Engineer: The target is a Pleosporales EthD domain-containing protein, possibly a single domain of it: MLPLFTVLIFGFRAANITHAEYKDHYDNVHVPLAKSIAGSAWPISHTRHYYGGNASLAAISAPMEWDSMAVLTFKDETHAFKFNYILGLPEAAARIHGDEKHFMAEGSPKMVVIGTDTSITKA

The starting design is an 88-residue minibinder: KIKGKKNLTKEELYYMLKSLQRFAGFVYAVAKSPSAELGYEMMEDTLEYLESLNLSEEYKKMVRELRESIDDSKEFKRKLKEFLKKAS

Modelled complex:
């Protein structure tokens, strides 16, 4: 059984919005938009981890510059290609990037392609 | 085959080129994978669409140069970065 194809997306919050506003827009506006565009090419899972919203947890964490880390998992490399291709089509890209201006800083998001180089150890 | 409007705004063109830059980076990073052929096919589809646009002669030339360099990742990336600068 081959491991799932993984892509990480690091997001950086726009200067004039709060952590809660960033999370709210990402969860309730941006993701639904991207999902509607991707259709059947949507990843198996799109998990967002938000950093810095809990001051006590942030205080014991290493300082990081990103505000969110999304883990996208795909059935295989072809599935990931189709997703990226569809979101990169002219009208799709314009809508996605246009929406990013509402909540993401310049230079955001940053994509890291892990591929299948993933190991798991279960309890 | 990609379908879309024949005239893009400056902003739409810029973001399409940015998306192509990210996608090409993805394809070149996995070029030895069996799936790479699909990725190259999708890049060609995107470049064909760009050639069909009502672009200036300068931009049309830049698109053709990108297509000609598709098998040379270093040149493709360099030329696309130049195109992005002009389109920004």

What is the site like?

Analyst: A target helix presents Glu77, Phe81, Asn84 and Tyr85, beside strand residues Phe5, Met111 and Val113. Farther along lie Pro90, His97 and Lys101. The binder mainly uses its first two helices. Every structure and binding outcome here is computed, not measured.

Engineer: The first step is Phe26 to Leu, in the binder's first helix. The phenylalanine touches target Phe5, Ala80, Phe81, Asn84 and Val113.

Analyst: This is predicted to bind far better and becomes the running best. Leucine still reaches Phe5, Phe81 and Val113, so a smaller hydrophobic group may fit this hollow more comfortably.

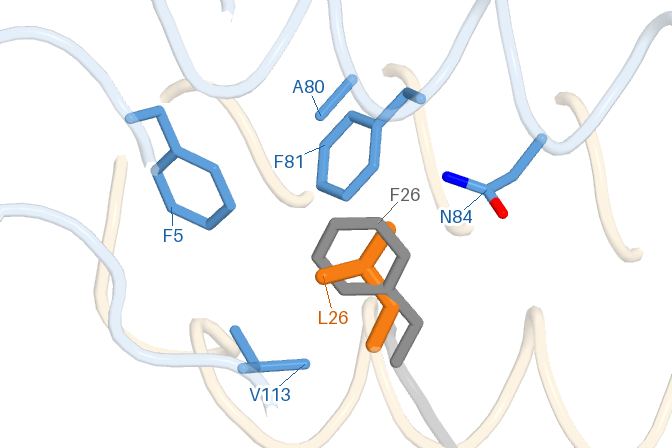
Phe26 to Leu near Phe5, Phe81 and Val113, with old side chains gray, new ones orange and target residues blue. Throughout, dashed lines are the polar contacts of just the one model drawn; only those that persist from model to model count as bonds in the text.

Engineer: What about Leu26 to Glu, against those same target residues?

Analyst: Predicted binding is far worse, and the binder cannot be placed reliably. Burying a charge among nonpolar groups is probably costly. Leucine stays.

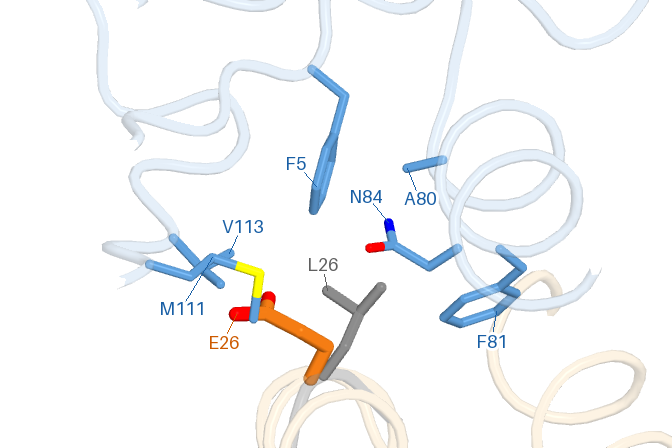
Leu26 to Glu, laid onto the earlier pose, near target Phe5, Phe81 and Val113.

Engineer: Next come Ser35 to Gly and Tyr49 to His, in the second helix. The serine hydrogen-bonds to target Glu77, and the tyrosine rests against Pro90.

Analyst: The pair is predicted to bind far worse and is dropped. Gly35 bonds to Glu77 through its backbone, and His49 still meets Pro90. Glycine may loosen the helix, but either replacement could be responsible.

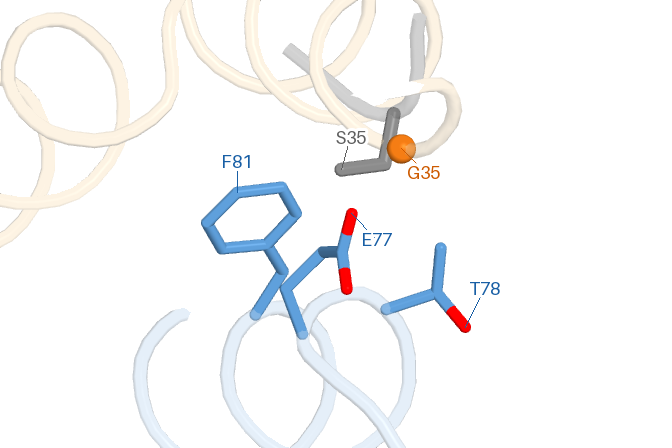
Ser35 to Gly beside target Glu77, Thr78 and Phe81.

Engineer: And Arg22 to Leu with Ser33 to His? The arginine grazes target His97, Pro109 and Met111, while the serine, in a loop, hydrogen-bonds to Glu77.

Analyst: Far worse binding is predicted, so neither stays. Leu22 contacts Met111, but His33 finds no steady partner, and the binder's Ser35 also loses its bond to Glu77. Releasing that carboxylate may be the cost, though the replacements aren't separated.

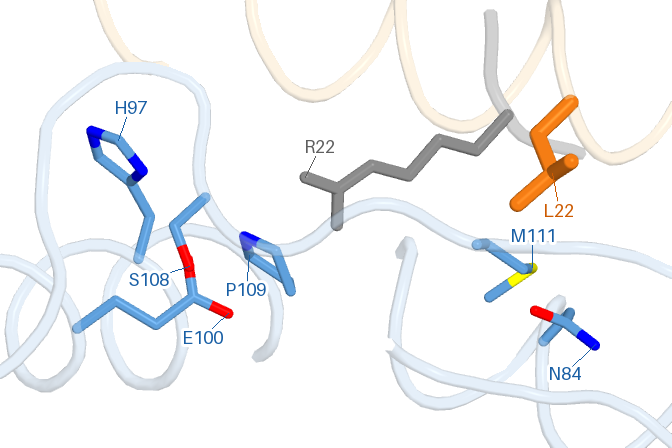
Arg22 to Leu near target His97, Pro109 and Met111.

Engineer: How does Leu38 to Ser fare? That second-helix leucine lies against target Thr78.

Analyst: It is predicted to bind far worse and is discarded. Serine only brushes Thr78 and Phe81, and its polar hydroxyl may suit that surface poorly.

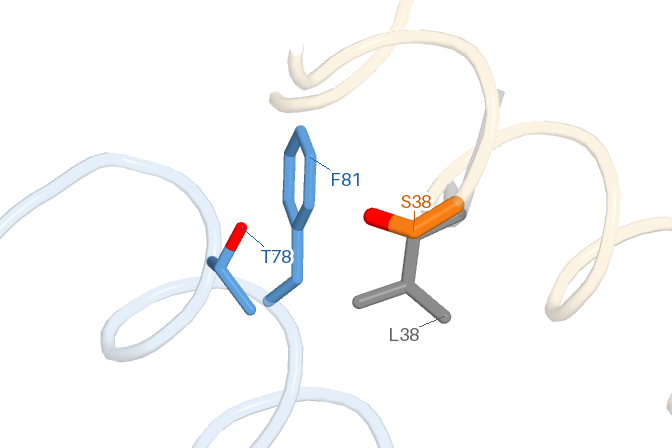
Leu38 to Ser beside target Thr78 and Phe81.

Engineer: Now Phe23 to Arg. This first-helix ring touches target Phe81, Asn84 and Tyr85.

Analyst: The prediction is far worse binding, so phenylalanine remains. Arginine reaches Asn84 and Tyr85 but misses Phe81. A flexible, charged chain probably substitutes poorly for a ring among aromatics.

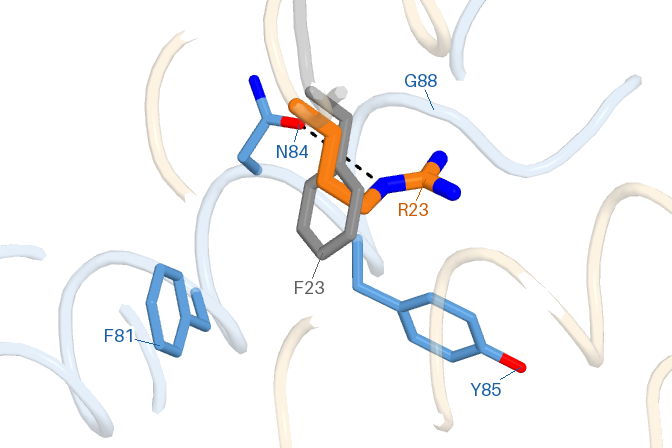
Phe23 to Arg near target Phe81, Asn84 and Tyr85.

Engineer: Take Tyr15 to Lys with Val30 to Ile, both in the first helix. The tyrosine touches target His97, and the valine meets Phe5, Glu77 and Phe81.

Analyst: Together they are predicted to bind far worse, with no dependable placement, and both are dropped. Lysine might repel target Lys101, or isoleucine might crowd the valine's niche.

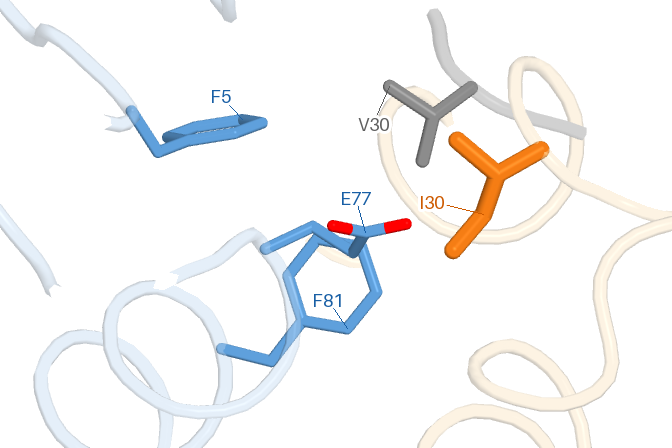
Val30 to Ile near target Phe5, Glu77 and Phe81.

Engineer: What of Ser33 to Asp alone, at the hydrogen bond to target Glu77?

Analyst: That is predicted to bind worse, so serine stays. Aspartate puts a negative charge near Glu77, and the binder's Val30 loses touch with that glutamate. Repulsion is the likely reason.

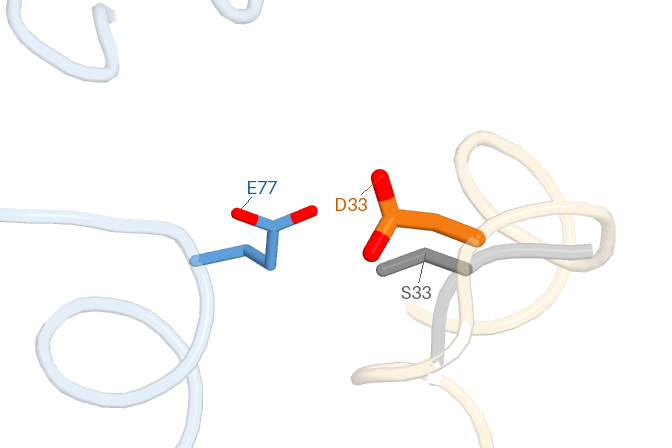
Ser33 to Asp beside target Glu77.

Engineer: Then Ile2 to Leu and Val27 to Thr. The isoleucine, in the opening loop, touches target Tyr85 and Leu89. The valine, in the first helix, touches Phe81.

Analyst: Binding is predicted to be far worse, and both revert. Leu2 keeps the same partners, while Thr27 hardly reaches Phe81. Added polarity beside that ring is a plausible cause, though it isn't isolated.

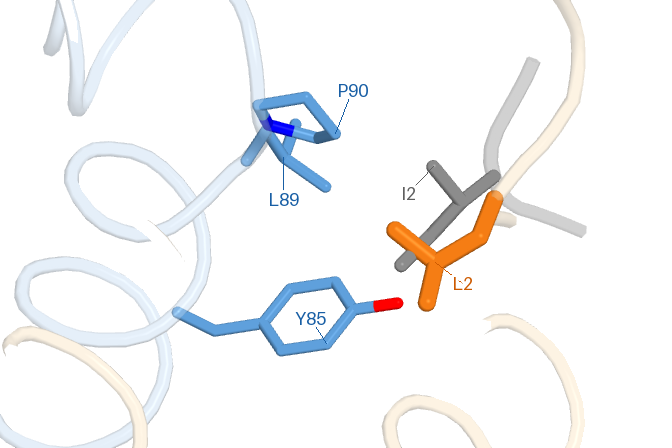
Ile2 to Leu near target Tyr85, Leu89 and Pro90.

Engineer: How about Tyr15 to Asp, where the ring lies against target His97?

Analyst: It is predicted to bind better and becomes the running best. Asp15 touches Ala93, Ala94 and His97, with a backbone hydrogen bond to the histidine. The binder's Lys18 also gains contact with His97, and its Ala29 with Val113. The shorter side chain may let the helix settle closer.

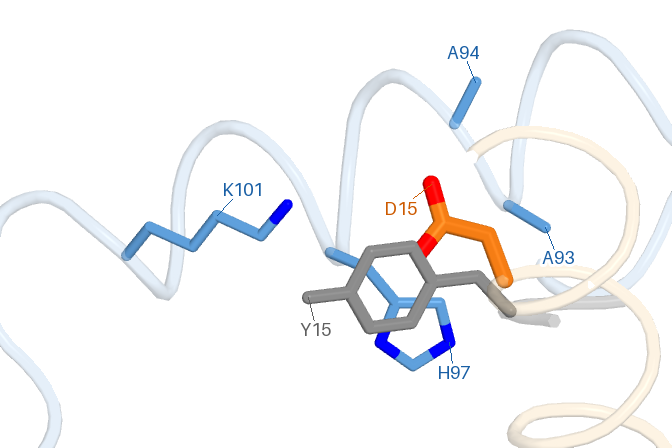
Tyr15 to Asp near target Ala93, Ala94, His97 and Lys101.

Engineer: And Leu80 to Ile, in the binder's fourth helix, with no steady target contact?

Analyst: Predicted binding is about the same, so leucine is retained. Isoleucine makes no steady contact either, which likely explains it, although the binder's Val27 slips away from target Phe81.

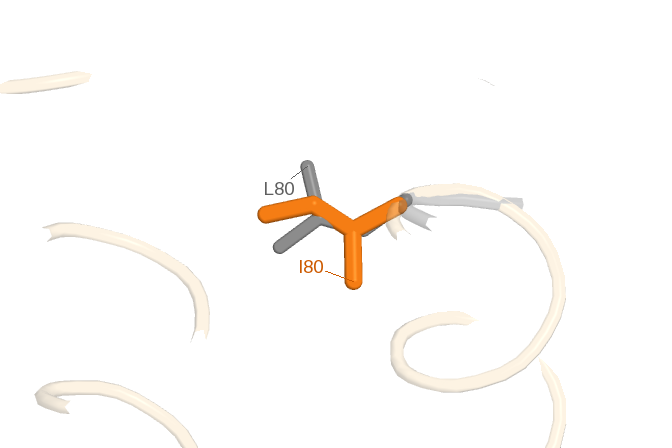
Leu80 to Ile, with no target residue close enough to draw.

Engineer: Next are Arg22 to Trp and Ala31 to Arg. Arg22 now rests on target Met111, and Ala31, in a loop, has no steady partner.

Analyst: This pair is predicted to bind better, and both enter the running best. Trp22 spreads across Ile9, Pro109, Lys110 and Met111 and hydrogen-bonds to Asn84, while Arg31 stays unengaged. A broad indole with a hydrogen-bond donor plausibly suits this strand surface, but the gain belongs to the pair.

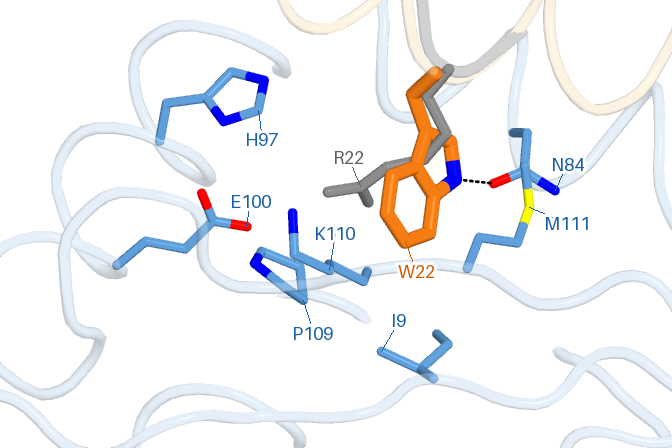
Arg22 to Trp near target Ile9, Asn84, Pro109, Lys110 and Met111.

Engineer: What happens with Phe23 to Asn? The ring still touches target Phe81, Asn84 and Tyr85.

Analyst: Worse binding is predicted, and it is set aside. Asn23 hydrogen-bonds to Asn84's backbone but leaves both aromatics. The binder's Asp45 gains a bond to Tyr85, while its Leu26 loses Asn84. The new bonds apparently cannot repay the lost ring contacts.

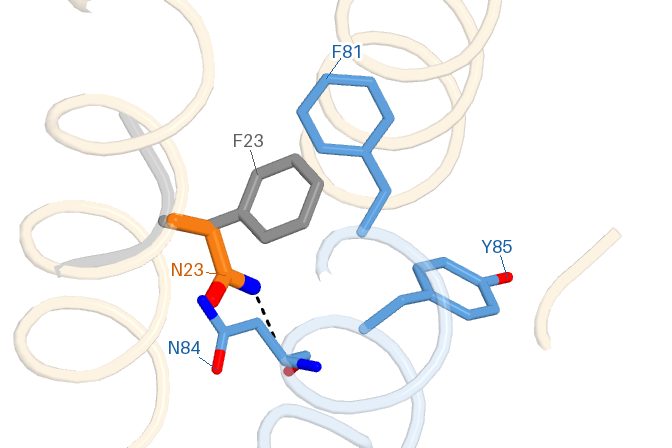
Phe23 to Asn near target Phe81, Asn84 and Tyr85.

Engineer: Consider Lys18 to Gly with Leu26 to Phe. The first-helix lysine touches target His97, and the leucine now meets Phe5, Ala80, Phe81, Asn84, Met111 and Val113.

Analyst: The combination is predicted to bind far worse, has no trustworthy placement, and is dropped. That fits the earlier preference for leucine, but glycine could also weaken the helix and forfeit His97.

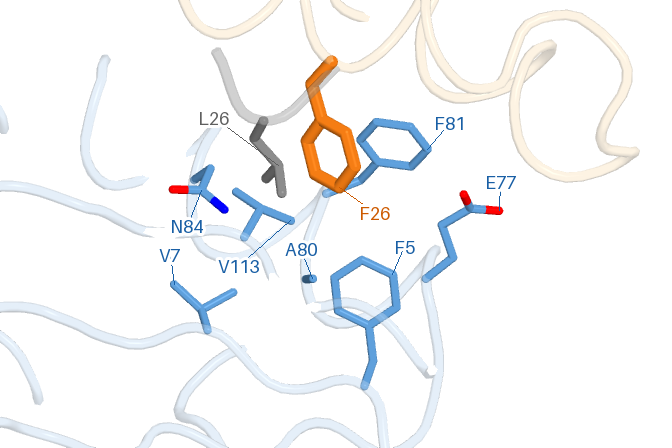
Leu26 to Phe near target Phe5, Phe81, Asn84 and Val113.

Engineer: And Ile2 to Phe with Tyr49 to Leu? The isoleucine touches target Tyr85, Leu89 and Pro90, and the tyrosine touches Pro90.

Analyst: They are predicted to bind worse, so neither carries forward. Leu49 still meets Pro90, but Phe2 has no steady contact. Losing the loop's hold may matter, as may losing a ring against proline.

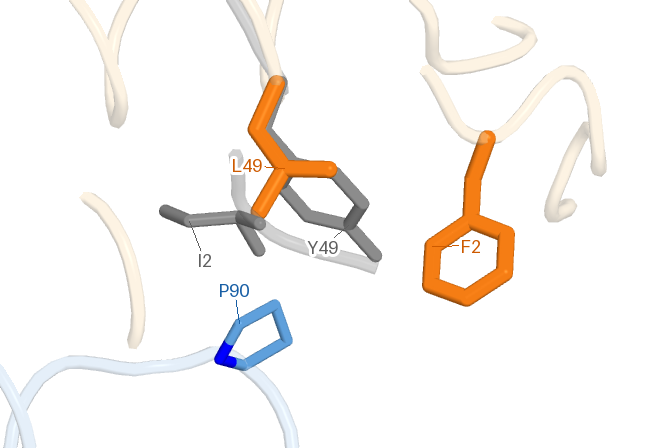
Ile2 to Phe and Tyr49 to Leu, with target Pro90 and the old binder laid onto the new pose.

Engineer: What about Leu38 to Ala? The leucine now touches target Thr78 and Phe81.

Analyst: Predicted binding is essentially unchanged, and leucine stays. Alanine only skims Phe81, so bulk seems dispensable here. Serine's earlier penalty may reflect polarity, or the different design it was made in.

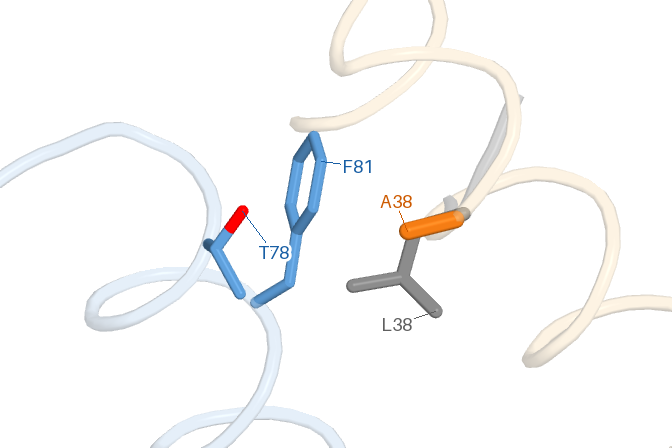
Leu38 to Ala beside target Thr78 and Phe81.

Engineer: And Leu38 to Val, from the same contacts?

Analyst: This is predicted to bind about as well, leaving the running best unchanged. Valine keeps Phe81 but loses Thr78, again suggesting that various nonpolar side chains serve.

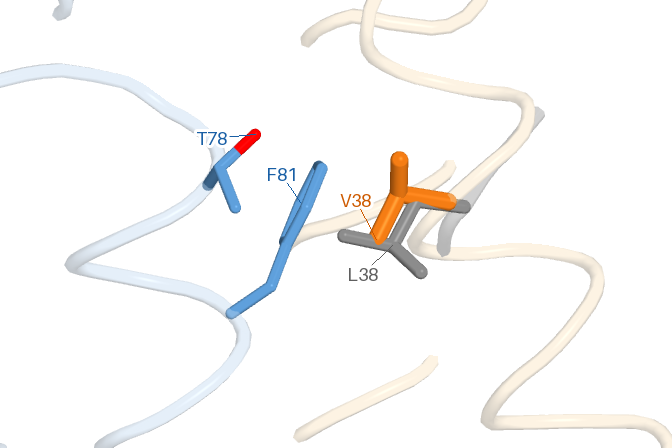
Leu38 to Val beside target Thr78 and Phe81.

Engineer: Which design is best overall?

Analyst: The one carrying Tyr15 to Asp, Arg22 to Trp, Phe26 to Leu and Ala31 to Arg. It is predicted to bind far better than the start, with a confidently modelled interface: KIKGKKNLTKEELYDMLKSLQWFAGLVYAVRKSPSAELGYEMMEDTLEYLESLNLSEEYKKMVRELRESIDDSKEFKRKLKEFLKKAS

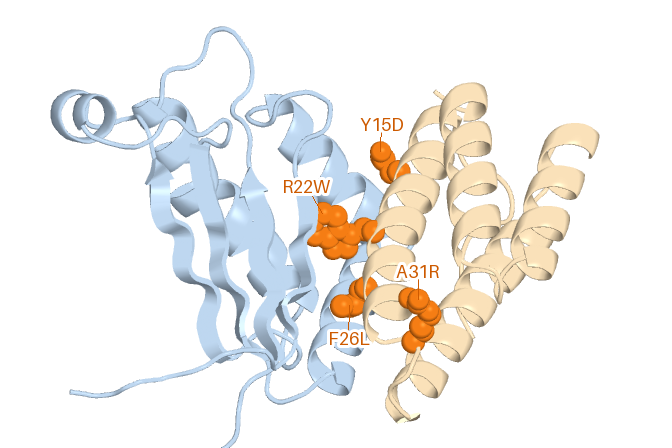
The final complex, target pale blue and binder pale orange, with side chains that differ from the start as orange spheres.

Engineer: So what does this target want from a binder?

Analyst: The predictions favor a hydrophobic center around target Phe81: leucine at binder position 26, reaching Phe5 and Val113, and phenylalanine at 23, beside Tyr85. At the edges they favor aspartate at 15 near His97, serine at 33 bonding to Glu77, and a nonpolar residue of flexible size at 38.

Paired replacements give weaker support for the binder's Trp22 over the target's strands, and for keeping its Ile2, Val27, Val30, Ser35 and Tyr49. The predictions argue against charge or excess bulk at 26, polar or charged residues at 23, and negative charge beside target Glu77.